# Interface review of a minibinder against a Methanospirillum endonuclease

The target is an endonuclease from Methanospirillum, and the sequence used here may represent a single domain of it.

Target sequence: MSDTPDYSTCRTSPHAARRLLQELGYTALRIVTPTLPIDIIAWKNRQDILLIKVKSMRRPLKKDRLVSEMNPLFQMAASGTCPGTIQLWIRRAAIWDRYHVMAGGFAAIKEGVHGI

The site spans several strands and their neighboring loops and helices. Target residues L29, I31, L36, I41, W43 and I49 form a hydrophobic surface that continues toward M76, T81 and P83. Around it lie the target's positively charged R18, R30 and R46.

The binder is a helical miniprotein of 82 residues.

Starting sequence: RDFLKGFRPFLTGEQIEYFYDIAKGIYNFFAAYVKDVEKAVKDFKKEVRIAIKNTKDAIEKQKLKLIIVAQDYLFEEWKKAQ

Co-folded model of the target and the binder:
């Protein structure tokens, strides 16, 4: 068992993501509402509110499957109701691949840039 | 916001305004996106209460408690508009 401070002791990927956000200074809460396609809402300020979908995968997703996973998030972004930005976090073992998701597309979040 | 003045011993006016604005953004998101706003708010408050229980810092607890109080206020205002 790993003794790393936070997310390595969490049982599920949403809990691991929540712990990582807390280490970075975010308030991070689970979203359990069944009709919302996100798992976490987190913030440091109004303009830094994050709506995050967390997925666990054994293998990297090909682009067509990645886009398919983003489809509910594209729809939520297009709704115009979001109080912040939408991200998809994909966990494979101890590795996180993260994406900004917008109505018109998505972009990978580069490793190490701005943390989250 | 007179209903939030009880937080002043623990939080600054700026902090109270900030966390109220966050709570309002979250509430408005629920109100616009889900059909059963009451259940969404209830479930969210439950998650906030769990976070409060797991928080050791008293000031951080107050920030989370403010979120609950704000959600209650906003839901009651929504009910009046029905």

Binder helix 2 lays I22, I26, F29 and F30 across the site, with further contacts coming from helices 3 and 4. Each step mutates the working design, meaning the best binder so far, and is judged against it. All structures and binding effects here are computed, and however reasonable they look, none has been measured.

## The rim of the site

Step 1 makes N54->E/I67->M. Binder N54, on helix 3, has no lasting contact with the target, while I67, on helix 4, rests against target W43. Predicted affinity is higher, and both mutations are carried forward. The new glutamate forms a salt bridge with target R18, and the methionine stays against W43. Either the charge pair or a better fit of the flexible methionine to the indole ring could be responsible, and this step cannot separate them.

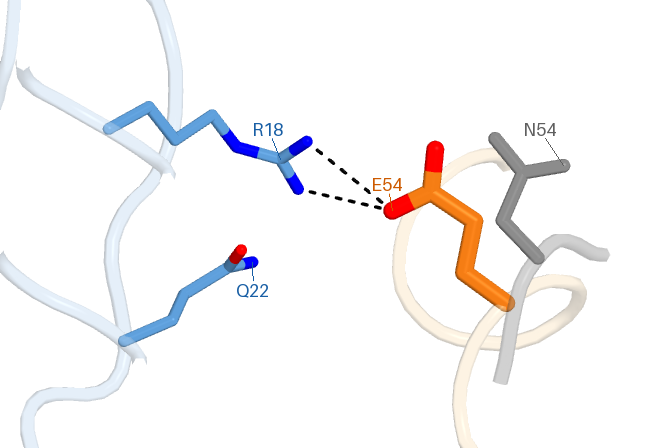
N54->E beside target R18 and Q22, with the old side chain in gray, the new one in orange and target residues in blue. Here and below, any dashes link polar atoms that lie close in one sampled model; the text follows the consensus of the predictions, so the two can differ.

Step 2, Y33->N, replaces a tyrosine at the end of helix 2 that lies against target L36, P37 and M76. The mutation is predicted to boost binding and joins the working design. Asparagine gives up that packing and hydrogen bonds to target T81, which loses its contact with binder F29. A short polar side chain seems to suit this loop edge better than a bulky ring.

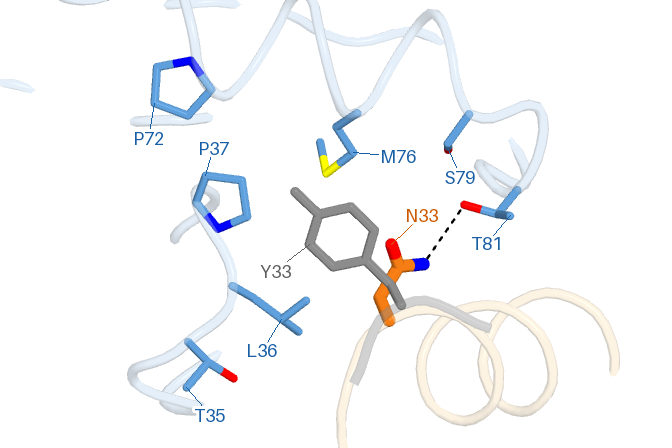
Y33->N among target L36, P37, M76 and T81.

Step 3 tries Y18->W on helix 2, where the working design's tyrosine leans on target R46. Predicted affinity is about the same, so the tyrosine stays. Tryptophan touches target N45 as well as R46, and binder F19 comes into contact with target W43. More aromatic surface apparently offers little beside this polar loop.

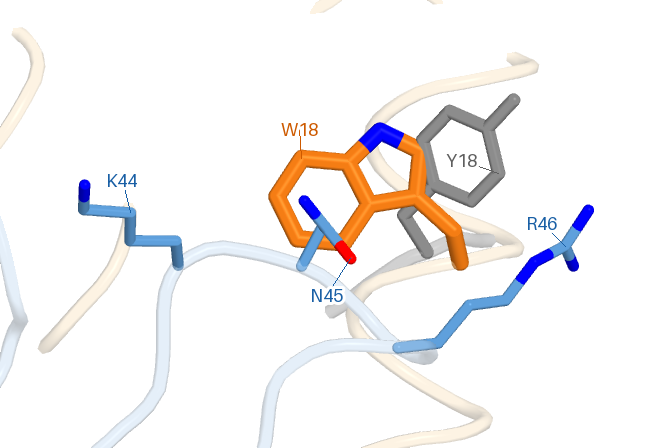
Y18->W next to target K44, N45 and R46.

In step 4, E54->D shortens the binder side chain that pairs with target R18. Predicted binding is essentially unchanged, and the glutamate is kept. Aspartate has the same charge but makes no persistent target contact. The salt bridge therefore looks dispensable, which hints that binder M67 matters more in step 1, although that mutation is never tested alone.

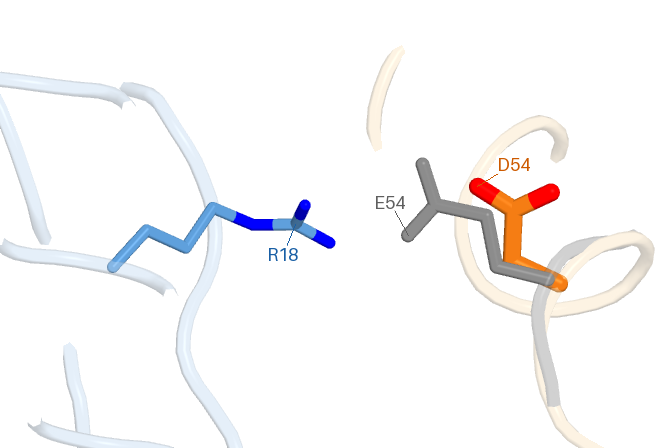
E54->D and target R18.

## The strand face and its flanking loops

Step 5 combines D21->E/I26->L on helix 2. Binder D21 forms a salt bridge with target R46, and binder I26 sits on target I41 and W43. There is no clear predicted gain or loss, and neither mutation is adopted. The glutamate does not hold on to the target, and the leucine keeps only I41. Binder I22 and F30 also shed contacts, while binder L64 picks up target L29. Preserving charge and hydrophobicity may be enough here, though the contacts alone would suggest a cost.

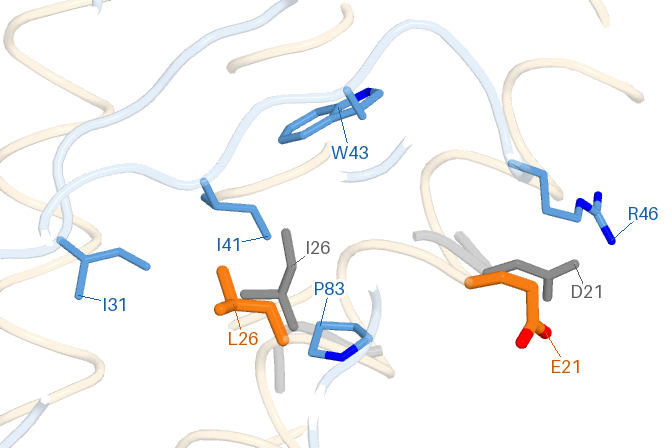
D21->E/I26->L with target I31, I41, W43 and R46.

Step 6 places two glutamines on helix 3, A51->Q/E54->Q. Binder A51 only grazes target R18 and L29, while binder E54 makes the salt bridge to R18. Predicted affinity holds level, leaving the working design as it is. Binder Q51 hydrogen bonds to target R18 and rests on L29, whereas Q54 hardly reaches the arginine. The new contacts may offset the old one, or, as step 4 suggests, this arginine may contribute little.

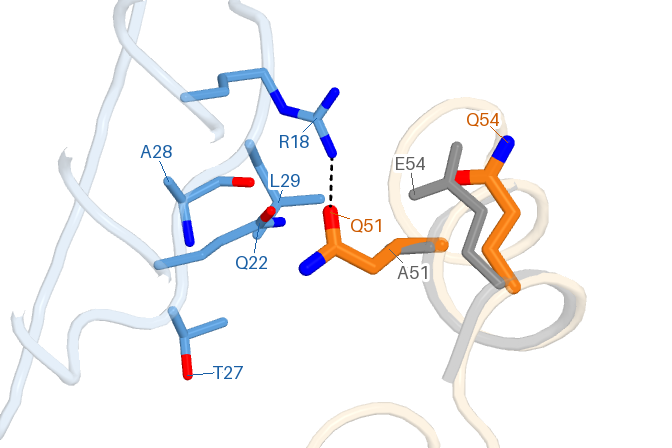
A51->Q/E54->Q near target R18, Q22 and L29.

Step 7 is F30->D/V34->I. Binder F30, on helix 2, covers target I31 and L36, and V34, in the following binder loop, also touches L36. The result is a large predicted loss, and the pair is dropped. The variant cannot be placed reliably on the target, so its contacts are unknown. Putting a carboxylate on a hydrophobic patch is the likely cause, since it must shed water without gaining a partner, but the isoleucine may contribute.

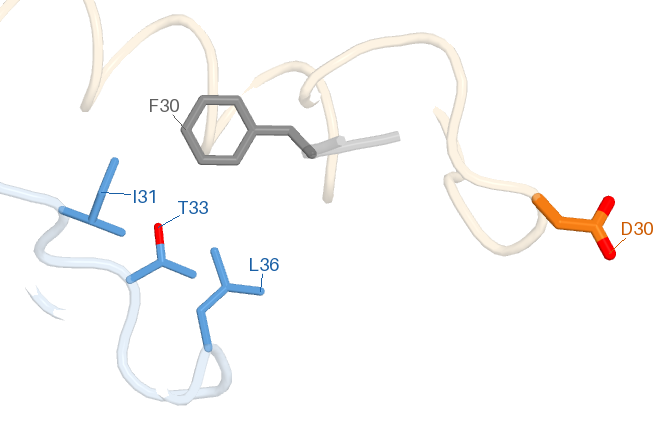
F30->D overlaid on the working design's pose, with target I31, T33 and L36.

Step 8 makes N33->Q/A40->N. Binder N33 holds the hydrogen bond to target T81, and A40, on helix 3, just brushes target T33. Predicted affinity decreases sharply, so both are set aside. The glutamine lies against target L36 without the hydrogen bond, and the new asparagine only skims target T33 and T35. Binder D21 loses its salt bridge, and binder V34 and D43 lose packing, although F44 reaches target W43. The longer amide may fit poorly beside T81, or the larger residue at position 40 may shift the binder.

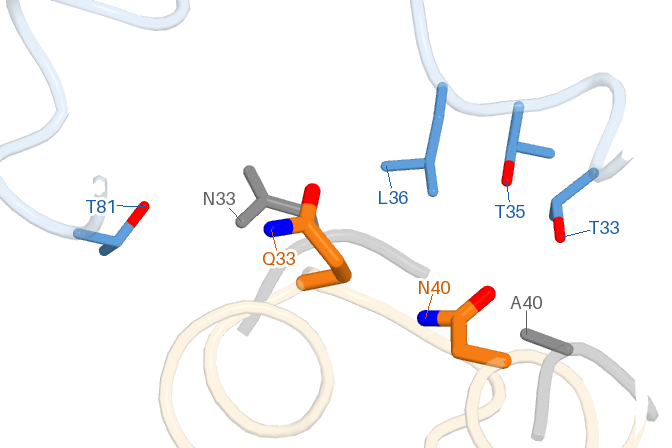
N33->Q/A40->N with target T33, T35, L36 and T81.

Step 9, V34->M, lengthens the binder loop residue that touches target L36. This is predicted to diminish binding, and valine remains. Methionine keeps L36 and adds target T33, while binder I22 loses target N45. The contacts do not readily explain the result, though ordering a long, flexible side chain could cost more than the added packing returns.

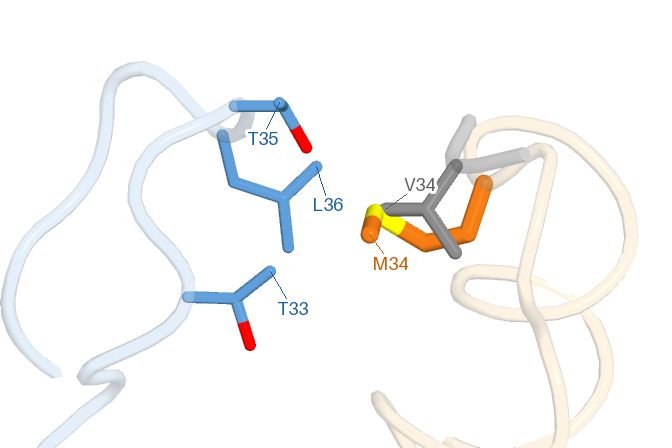
V34->M beside target T33, T35 and L36.

Step 10 pairs F30->D/E60->R. Binder F30 lies over target I31 and L36, while E60, on helix 4, makes only glancing contact with target T27. Predicted affinity is far lower, and neither mutation is kept. No trustworthy bound arrangement emerges. Because steps 7 and 10 share the aspartate but differ in their second mutation, exchanging the ring for a charge is the most plausible cause of both results.

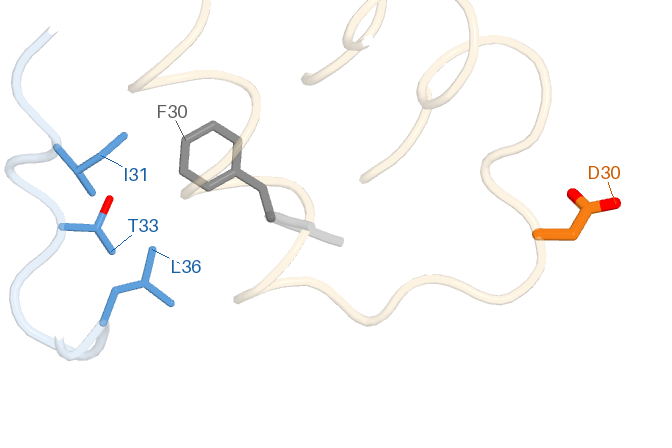
F30->D superimposed on the working design's pose, near target I31, T33 and L36.

Step 11 introduces aromatics on helix 3 with E47->W/V48->Y. Binder E47 lies along target R30 and V32, and binder V48 meets target L29. Predicted affinity decreases, and the working design stands. Tryptophan spreads over target L29, I31, V32 and T33 but leaves R30, while tyrosine stays on L29. Among other shifts, binder F30 loses target I31 and binder V34 loses target L36. The large rings may be displacing packing that already serves the interface.

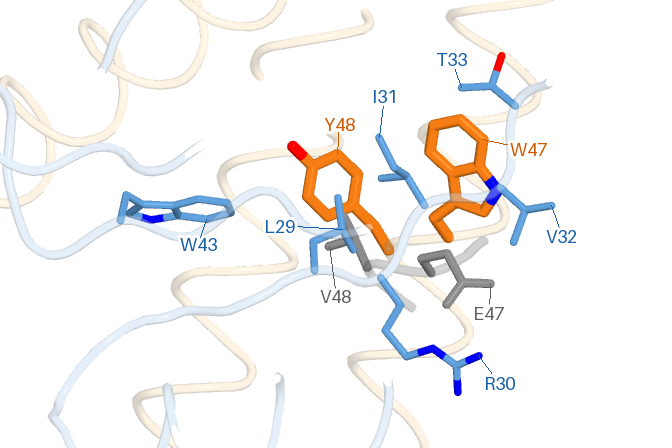
E47->W/V48->Y over target L29, R30, I31, V32 and T33.

Step 12 changes that glutamate alone, E47->Y, again at its contact with target R30 and V32. The outcome is a predicted loss, so the glutamate stays. Tyrosine touches target I31 and V32 and hydrogen bonds to the V32 backbone, while binder F30 and D43 lose their respective contacts with those residues. Both aromatics tried at position 47 thus leave target R30 and take over I31 from F30. An acid near the arginine, with room left for the phenylalanine, is probably the better arrangement.

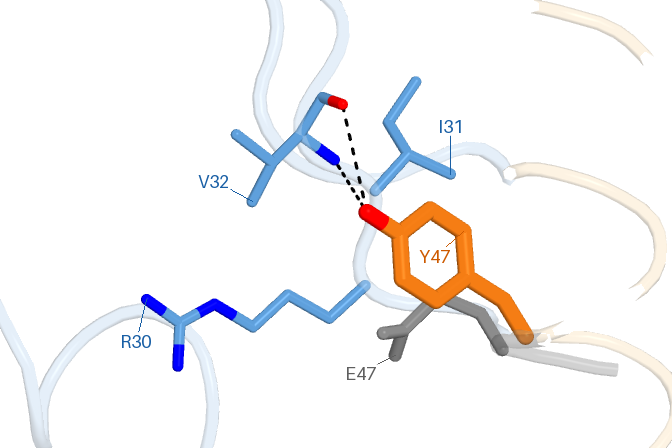
E47->Y with target R30, I31 and V32.

Step 13 makes F30->Y/N33->Y, adding a hydroxyl to the ring on target I31 and L36 and restoring the starting tyrosine in place of the asparagine bonded to target T81. Predicted affinity is much lower, and the pair is discarded. Binder Y30 retains only L36. Binder Y33 rests on target L36 and M76 and hydrogen bonds to the M76 backbone. Farther along the helix, binder D21 and I22 lose interactions with target R46, although binder Y18 bonds to its backbone. Reversing step 2 probably explains part of the loss, and a hydroxyl on the hydrophobic patch may add to it.

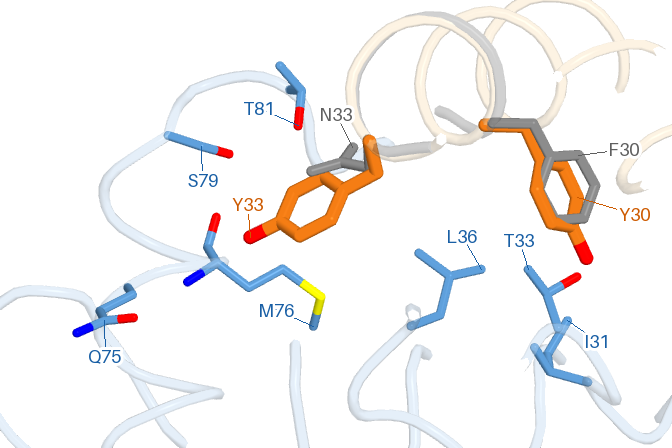
F30->Y/N33->Y among target I31, L36, M76 and T81.

Step 14 tries L64->Y on helix 4, where the leucine is scarcely in contact with target T27. Predicted affinity shows no real change, and leucine is retained. Tyrosine settles against target T27 and L29, while binder I22 loses target N45 and R46. Packing added on one side may simply be traded for packing on the other.

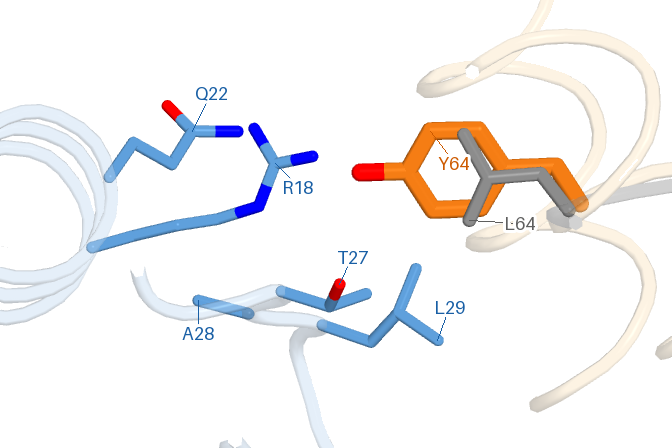
L64->Y near target Q22, T27 and L29.

## Around target W43, R46 and R30

Step 15 makes Y18->D/F19->M on helix 2. Binder Y18 leans on target R46, and binder F19 has no consistent target partner. Predicted affinity increases, and both mutations enter the working design. The aspartate touches target N45 and R46, forming a salt bridge with the arginine and a hydrogen bond to its backbone. The methionine reaches target W43. Binder E17 also pairs with R46 and binder F29 gains target L51, while binder F44 loses target I41. Compared with the tryptophan of step 3, an acid seems a better match for this loop, but the methionine could equally account for the gain.

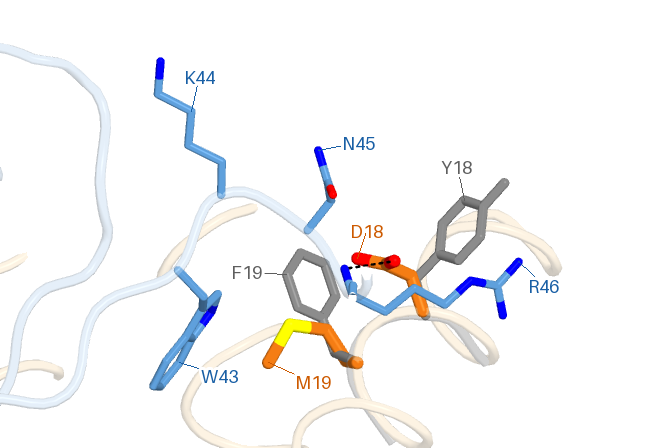
Y18->D/F19->M with target W43, K44, N45 and R46.

Step 16 is I26->N/E47->D. Binder I26 sits on target I41 and W43, and binder E47 lies against target R30. The pair is predicted to diminish binding greatly and is not carried forward. The modelled complex is too uncertain to assign contacts. A polar amide on the hydrophobic strands is the likelier cause, given that leucine is tolerated there in step 5, but the shorter acid may share the blame.

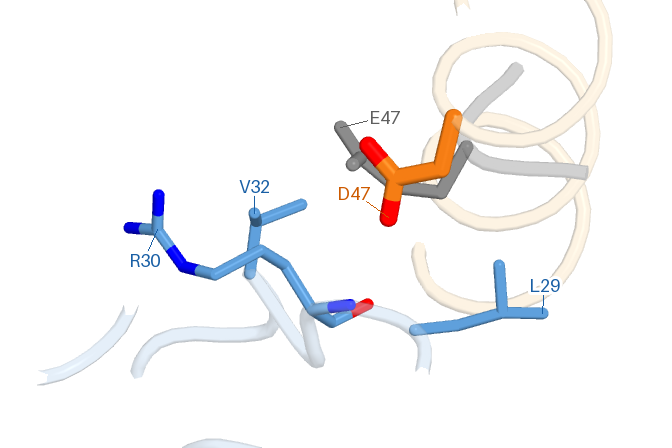
E47->D laid onto the working design's pose, with target L29, R30 and V32.

## The interface as a whole

The best design of the series is the one from step 15, which differs from the start by Y18->D/F19->M/Y33->N/N54->E/I67->M. Its predicted affinity is far higher than that of the starting design, and its interface is modelled with confidence.

Final sequence: RDFLKGFRPFLTGEQIEDMYDIAKGIYNFFAANVKDVEKAVKDFKKEVRIAIKETKDAIEKQKLKLMIVAQDYLFEEWKKAQ

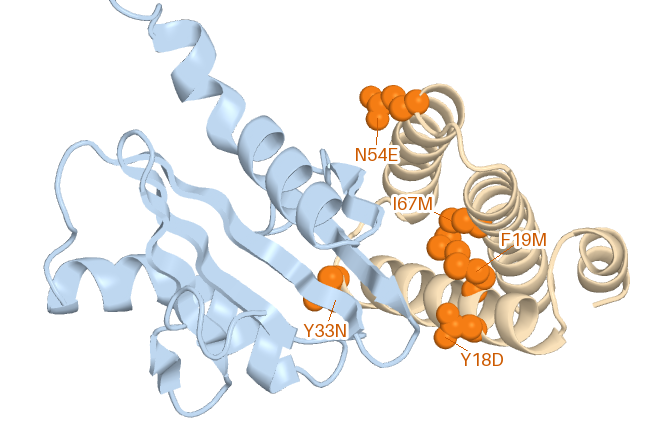
The final complex, with the target in pale blue, the binder in pale orange and side chains that differ from the start as orange spheres.

The predictions favor a hydrophobic stripe along binder helix 2. Aliphatic residues at positions 22 and 26 cover target I41, W43 and I49, and phenylalanine at 30 covers target I31 and L36. Binder F29 fits among target L36, I38, L51, M76, C82 and P83, and binder F44 meets target L29, I31 and W43, though these two and I22 are never varied. Methionines at binder 19 and 67 both touch W43, each arriving as half of a favorable pair.

At the edges, the predictions favor short polar side chains with a specific partner: asparagine at binder 33 for target T81, and aspartate at binder 18, alongside E14, E17 and D21, for target R46. They also favor keeping valine at binder 34 and glutamate at 47. Binder positions 51, 54 and 64 appear permissive, and the salt bridge to target R18 seems optional.

The changes to avoid, judging partly from paired mutations, are added polarity or charge at binder 26 and 30, longer side chains at 33 and 34, and aromatics at 47. Extra bulk around this site often adds contacts without raising predicted affinity.